# A helical minibinder against dihydrofolate reductase

A phenylalanine, flanked by lysines on a helix, marked this site on the dihydrofolate reductase of a Gammaproteobacteria bacterium. A second short helix and neighbouring loops completed the surface.

Target sequence: MEIILIAAVDKNLAIGKNGQIPWKIKEDLKFFKEKTEGTSIIMGRSTFDSIGRPLPNRKNIVMTRSPRNRKGVIEVGSREEALKEASQFSKDINVIGGEYIYKEFLPLASKLLITEIDLIVESADAHFPIWDESSWVEKSRIRSSENSIEFSFVEYVKL

Starting binder, 81 residues: ESESERRFDELWDDVERRLRRAERRARRAARRGGRRGRRRARRYRRRARILRRLLFFLQPAYGDIPESMLEEIQEELNRLD

Computed backbone of the complex, before any changes:
């Protein structure tokens, strides 16, 4: 079992503004699909409510204290329940957000797949948690650009 | 693969065009004002909200839109007409 946090962030670790993703980078959409398809994905209730539908070809696990029998997802009330459900489906477990859920799983994660986008989003209201650089090493960095936006796919692994 | 990406791109572009149009129409109706203008503005703002939600789904679902979901999304778009 490997717990992976996957996120796209701006220079200040912003992941969203007003419940929306503030950029459109097709290469990152392809990367997200490639890394998460066929795996269990863990998300918070607000992230699922924003998506509105389960993501196809993945086991969708939604953390909520107020289950509503949402179609196509497994609703769980704790991190421990989420991992139990997730490990039954896949070895790789992808945590896809939002901010609170990233914070909950960061202590247990062994890998971060971060798309670092060379932008600053003004007045962002959701951020990826700051991680301890002394506990993580950058394993790889692949630089790219799309529509004049510079970005990198970065893999961090836990020491 | 490339055909799925083309279908995705076409759907995305259509939703974005519809969103921009709804936003422009909402602002135009609000500027005209009155009861009729406020009613039209609310209608277009509701349409814009639905379209924004569709865009939010399309990002993480890139390339993985089964035919049944395409039909559901198309029905939602048709209801906005």
């Amino acid at each position: 079992m490997e717990i992976i946090l996957i996120a796209a962030v701006d220079k200040n670790l912003a992941i969203g503004k007003n419940g929306q993703i503030p950029w459109k980078i097709k290469e990152d959409l392809k990367f997200f699909k490639e890394k998460t398809e066929g795996t269990s994905i863990i998300m918070g209730r607000s992230t699922f409510d924003s998506i509105g539908r389960p993501l196809p070809n993945r086991k969708n696990i939604v953390m909520t204290r107020s289950p509503r029998n949402r179609k196509g997802v497994i609703e769980v009330g704790s991190r421990e329940e989420a991992l139990k459900e997730a490990s039954q489906f896949s070895k790789d477990i992808n945590v896809i957000g939002g901010e609170y859920i990233y914070k909950e799983f960061l202590p247990l994660a062994s890998k971060l797949l971060i798309t670092e986008i060379d932008l600053i989003v003004e007045s962002a209201d959701a951020h990826f948690p700051i991680w301890d650089e002394s506990s993580w090493v950058e394993k790889s960095r692949i630089r790219s650009s799309e529509n004049s936006i510079e970005f990198s796919f970065v893999e961090y692994v836990k020491l | 693969e490339s055909e799925s990406e083309r279908r995705f791109d076409e759907l995305w572009d259509d939703v974005e065009r519809r969103l921009r149009r709804a936003e422009r129409r909402a602002r135009r109706a609000a500027r005209r004002g009155g009861r009729r203008g406020r009613r039209r503005a609310r209608r277009y703002r509701r349409r814009a909200r639905i379209l924004r939600r569709l865009l939010f789904f399309l990002q993480p679902a890139y390339g993985d839109i089964p035919e049944s979901m395409l039909e559901e999304i198309q029905e939602e778009l048709n209801r906005l007409d």

All structures and changes in binding were computed, and none was checked by measurement. Each step made one substitution in the reference, the best design up to that point. The first reference was the starting binder, which the model could not place on the target with confidence.

## Step 1: D64L

Per the model, D64L moved binding downward. It replaced an acidic side chain in a binder loop with a hydrophobic one. Neither version had a dependable pose, so no contact could account for the decline.

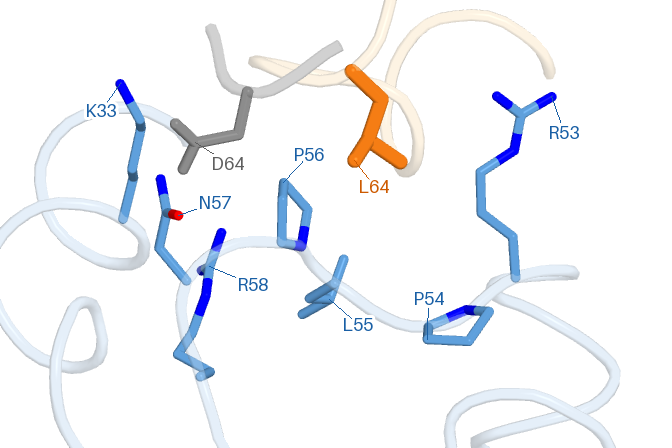
D64L is shown with target residues including K33, L55, P56 and R58, with the old side chain gray, the new one orange and the target's residues blue. In every panel, a dashed line is a polar contact in that particular model; only those that persist from model to model count as bonds in the text.

## Step 2: E5Q

The takeaway for E5Q was that predicted binding deteriorated. The binder's first helix lost a negative charge while keeping a side chain of similar size. Its placement remained uncertain, leaving the cause unknown.

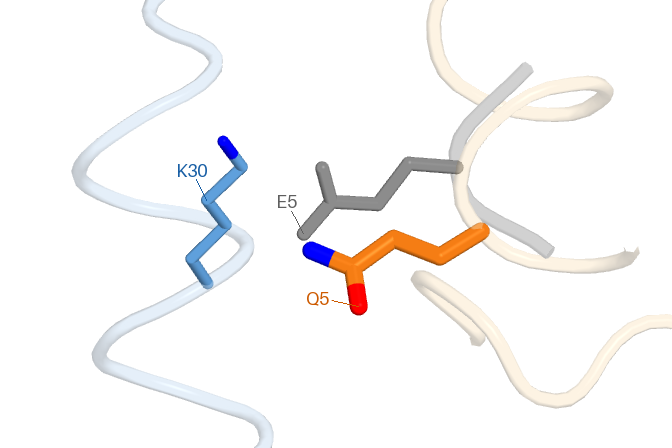
E5Q is shown with target K30.

## Step 3: Y62H

Y62H was annotated as probably a worse binder. A smaller, more polar ring took the place of a loop tyrosine, but there was no trustworthy complex in which to compare them.

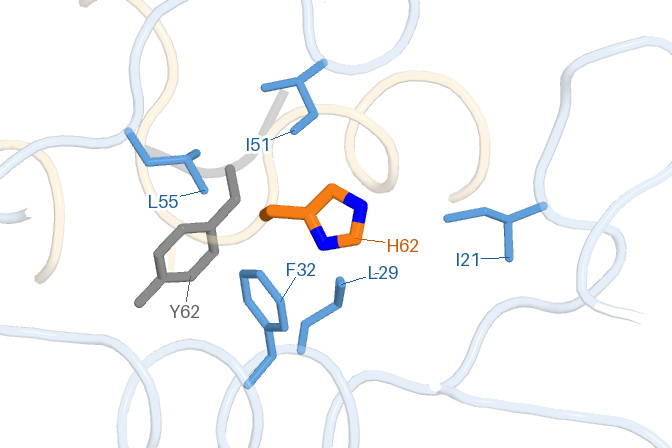
Y62H is shown with target I21, L29, F32, I51 and L55, the old binder laid onto the new pose.

## Step 4: G63Y

Modelled binding fell with G63Y. Glycine permits loop conformations that a bulky tyrosine disfavors, although with the pose still unresolved, that explanation was conjecture.

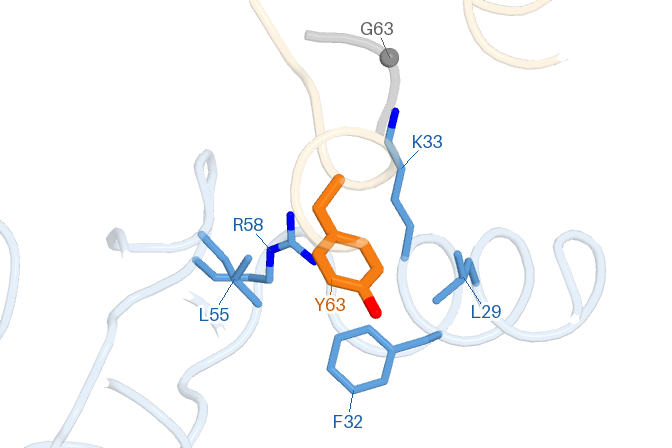
G63Y is shown with target L29, F32, K33, L55 and R58, the old binder laid onto the new pose.

## Step 5: E16R

For E16R, the upshot was that predicted binding held steady. Reversing this charge in the first helix did nothing to settle the pose, and the starting binder remained the reference.

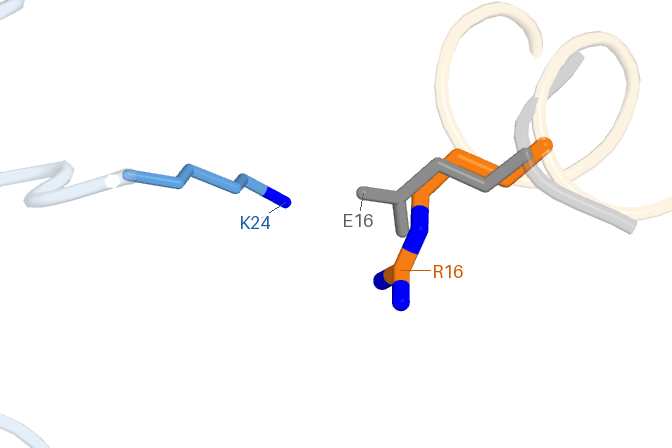
E16R is shown with target K24.

## Step 6: P60L

P60L was marked as probably a far better binder. The complex could now be modelled with confidence, and L60, in the binder's second helix, rested against target F32 and L55.

Leucine plausibly helped in two ways. Its nonpolar side chain suited these hydrophobic partners, and its backbone amide could donate a helical hydrogen bond, which proline cannot. The P60L design became the reference.

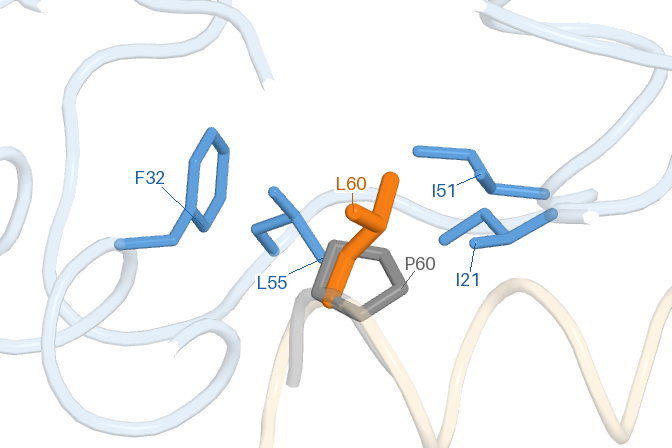
P60L is shown with target I21, F32, I51 and L55.

## Step 7: R53P

According to the model, R53P moved binding neither up nor down. Binder R53, in the second helix, had lain against target S50, I51 and G52. Proline only grazed these residues and D49, while binder Y62 gained contact with target K33. That gain may have offset the looser fit. The reference kept its arginine.

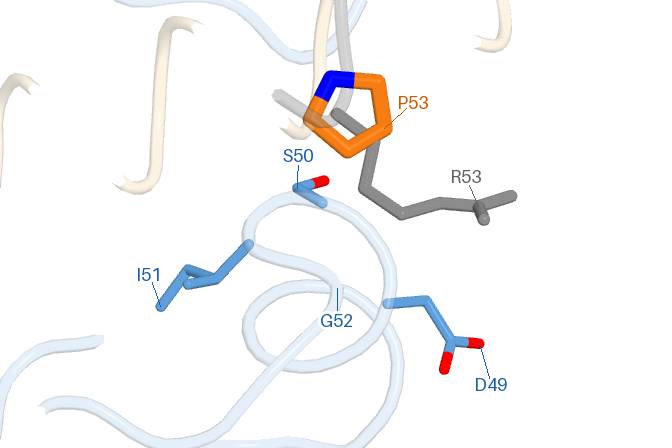
R53P is shown with target D49, S50, I51 and G52.

## Step 8: F56M

The lesson of F56M was that predicted binding improved. Binder F56, a helical turn from L60, had contacted target I21, S50 and I51. Methionine kept these partners and also reached Q20. Its flexible chain probably followed this partly polar surface better than a rigid ring. The design carrying both P60L and F56M became the reference.

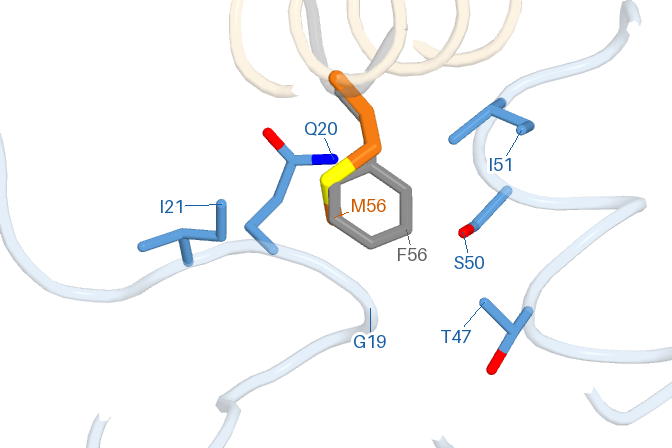
F56M is shown with target residues including Q20, I21, S50 and I51.

## Step 9: R52Y

R52Y registered as a likely weaker binder. In the second helix, R52 had leaned on target Q20. Tyrosine spread across G19, Q20 and I21 and hydrogen-bonded to the Q20 backbone, while binder D9 formed a salt bridge with target K26.

However, binder M56 lost target Q20 and S50, and binder Y62 lost target K26. The ring may have won its contacts at the expense of more valuable ones, and it was not kept.

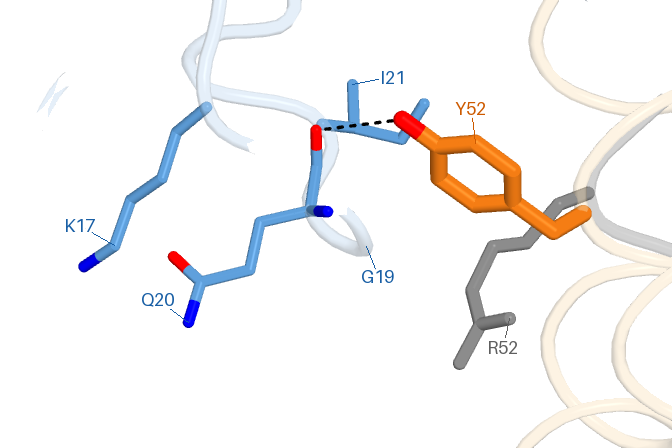
R52Y is shown with target K17, G19, Q20 and I21.

## Step 10: I65V

In the model, I65V left binding about level. The binder's loop isoleucine had made no lasting contact with the target, and valine merely brushed P56. Such a peripheral position apparently tolerated a slightly smaller side chain. The reference was unchanged.

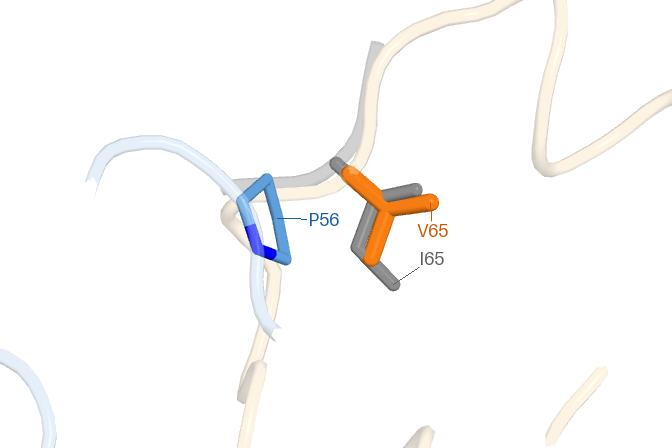
I65V is shown with target P56.

## Step 11: L60I

The verdict on L60I was that predicted binding deteriorated. Isoleucine met target F32 and L55, as leucine had. Elsewhere, binder A61 lost contact with target P56, and the salt bridge from binder D9 to target K26 appeared again.

Isoleucine branches next to the backbone and favors helices less than leucine does, so it may have shifted the local fit. Leucine stayed.

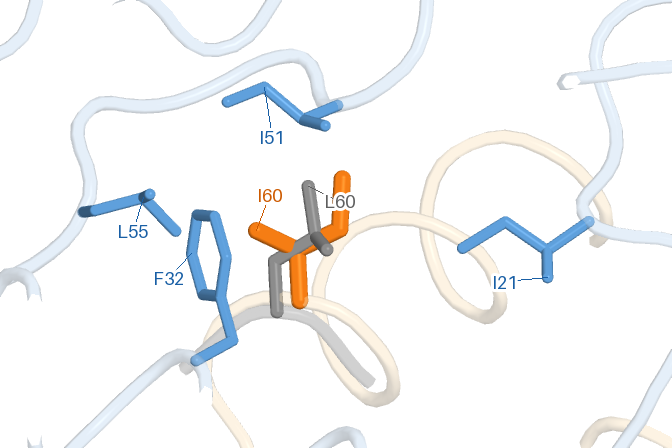
L60I is shown with target I21, F32, I51 and L55.

## Step 12: L55A

L55A was classed as probably neutral for binding. The binder's L55, in the second helix, had only skimmed target Q20, and alanine made no persistent contact. There was apparently little to lose, and the reference stood.

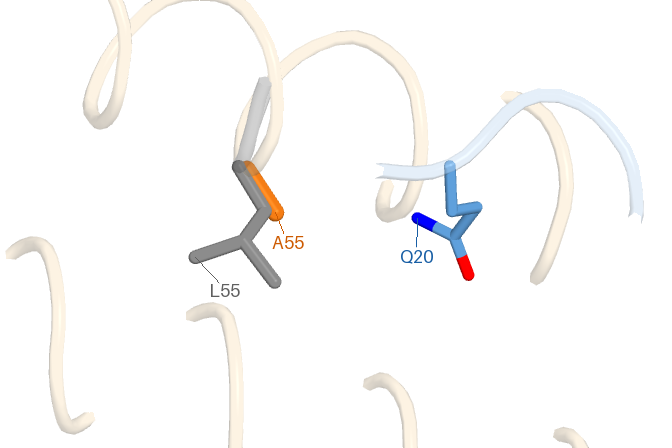
L55A is shown with target Q20.

## Step 13: R53H

Computed binding moved downward with R53H. In the current reference, binder R53 touched target S50 and G52, whereas histidine retained only S50. Losing G52 may have mattered, since the tolerated proline had still grazed it, though that comparison predated F56M. Arginine was retained.

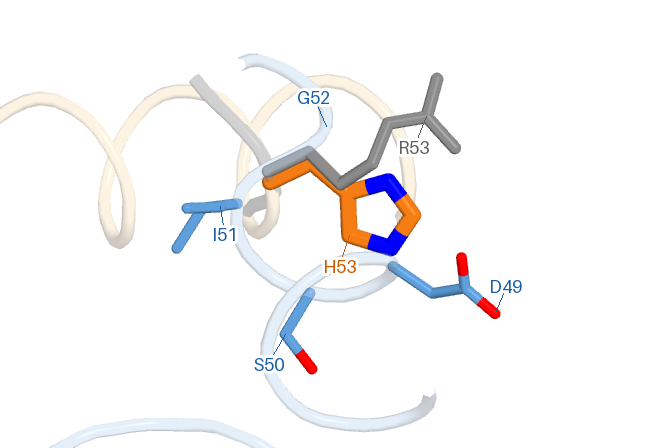
R53H is shown with target D49, S50, I51 and G52.

## Step 14: W12Y

The conclusion for W12Y was that predicted binding held steady. Tryptophan in the binder's first helix had lain against target K26 and L29, and tyrosine met K24 instead. Either ring could cover the aliphatic part of a lysine, which may have made the exchange an even one. The reference kept W12.

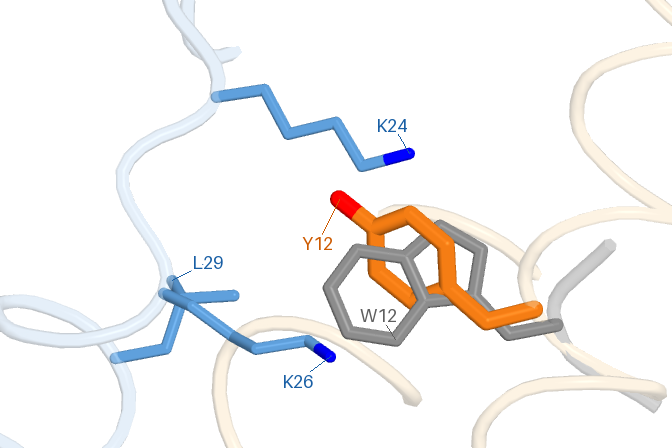
W12Y is shown with target K24, K26 and L29.

## Step 15: L54I

L54I was noted as probably making no difference to binding. Binder L54, in the second helix, had made marginal contact with target R53, and isoleucine had no steady partner. The exchange that had been costly at position 60 was tolerated here, presumably because this position contributed little to the interface. It was not carried forward.

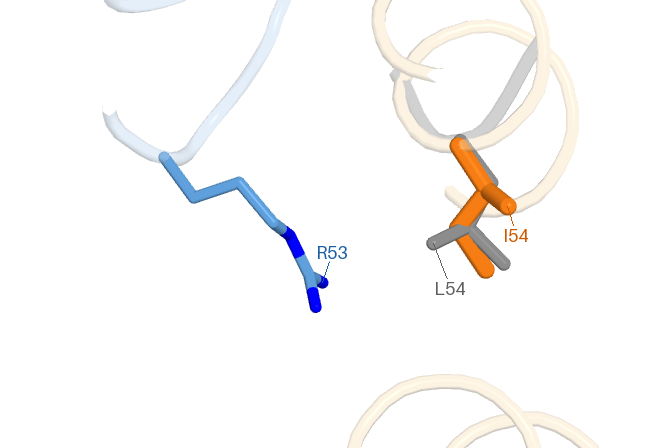
L54I is shown with target R53.

## Step 16: Y62D

Per the model, Y62D lowered binding. The binder's loop tyrosine had covered target K26, L29 and K30. Aspartate still touched L29 and hydrogen-bonded to the K30 backbone, while its own backbone bonded to K33. It formed no salt bridge, despite the nearby lysines.

The new polar contacts probably could not repay the loss of the broad ring, a reading consistent with the earlier decline for the smaller histidine. Tyrosine remained.

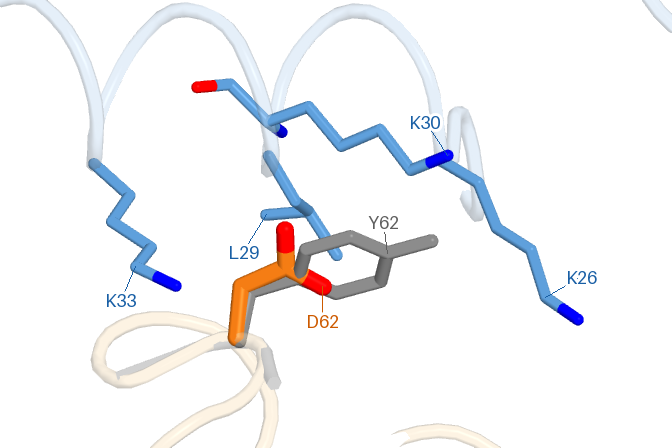
Y62D is shown with target K26, L29, K30 and K33.

## The final design

The best design was the reference from step 8, carrying P60L and F56M. It had a confidently modelled interface and was predicted to bind far better than the starting binder.

Final sequence: ESESERRFDELWDDVERRLRRAERRARRAARRGGRRGRRRARRYRRRARILRRLLMFLQLAYGDIPESMLEEIQEELNRLD

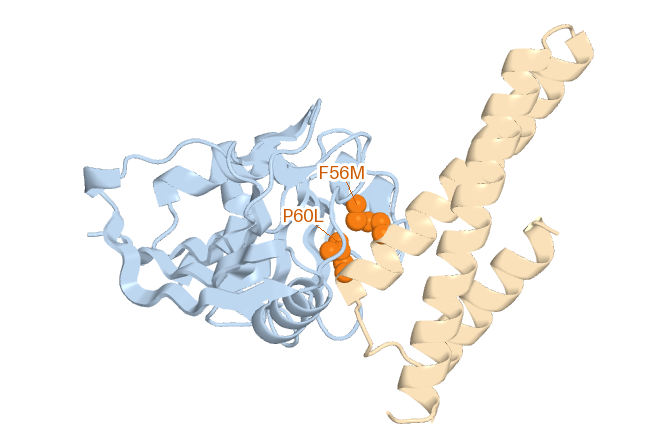
The whole final complex is shown with the target pale blue, the binder pale orange and the side chains that differ from the start as orange spheres.

## What the target wanted

The predictions favored a largely nonpolar face on the binder's second helix. Position 60 called for leucine against target F32 and L55, and position 56 for flexible methionine against Q20, I21, S50 and I51. Alongside them, though never varied, binder F57 met target I51, R53, L55 and P56, and binder Q59 met I21 and L29. Binder A61, P66 and M69 gathered around target P56.

At the margins, the model preferred tyrosine at binder position 62, over target K26, L29 and K30, and accepted either tryptophan or tyrosine at 12. Arginine served at binder positions 52 and 53, although proline was tolerated at 53. Salt bridges joined binder E16 to target K24 and binder E76 to target R53, but their worth in this pose was untested. Binder positions 54, 55 and 65 accepted the modest changes tried.

The predictions argued against proline or isoleucine at binder position 60, tyrosine at 52, histidine at 53 and smaller polar residues at 62. They also disfavored E5Q, G63Y and D64L, though only in a binder without a settled pose. Added hydrogen bonds and salt bridges did not raise predicted binding when they came with a loss of existing packing.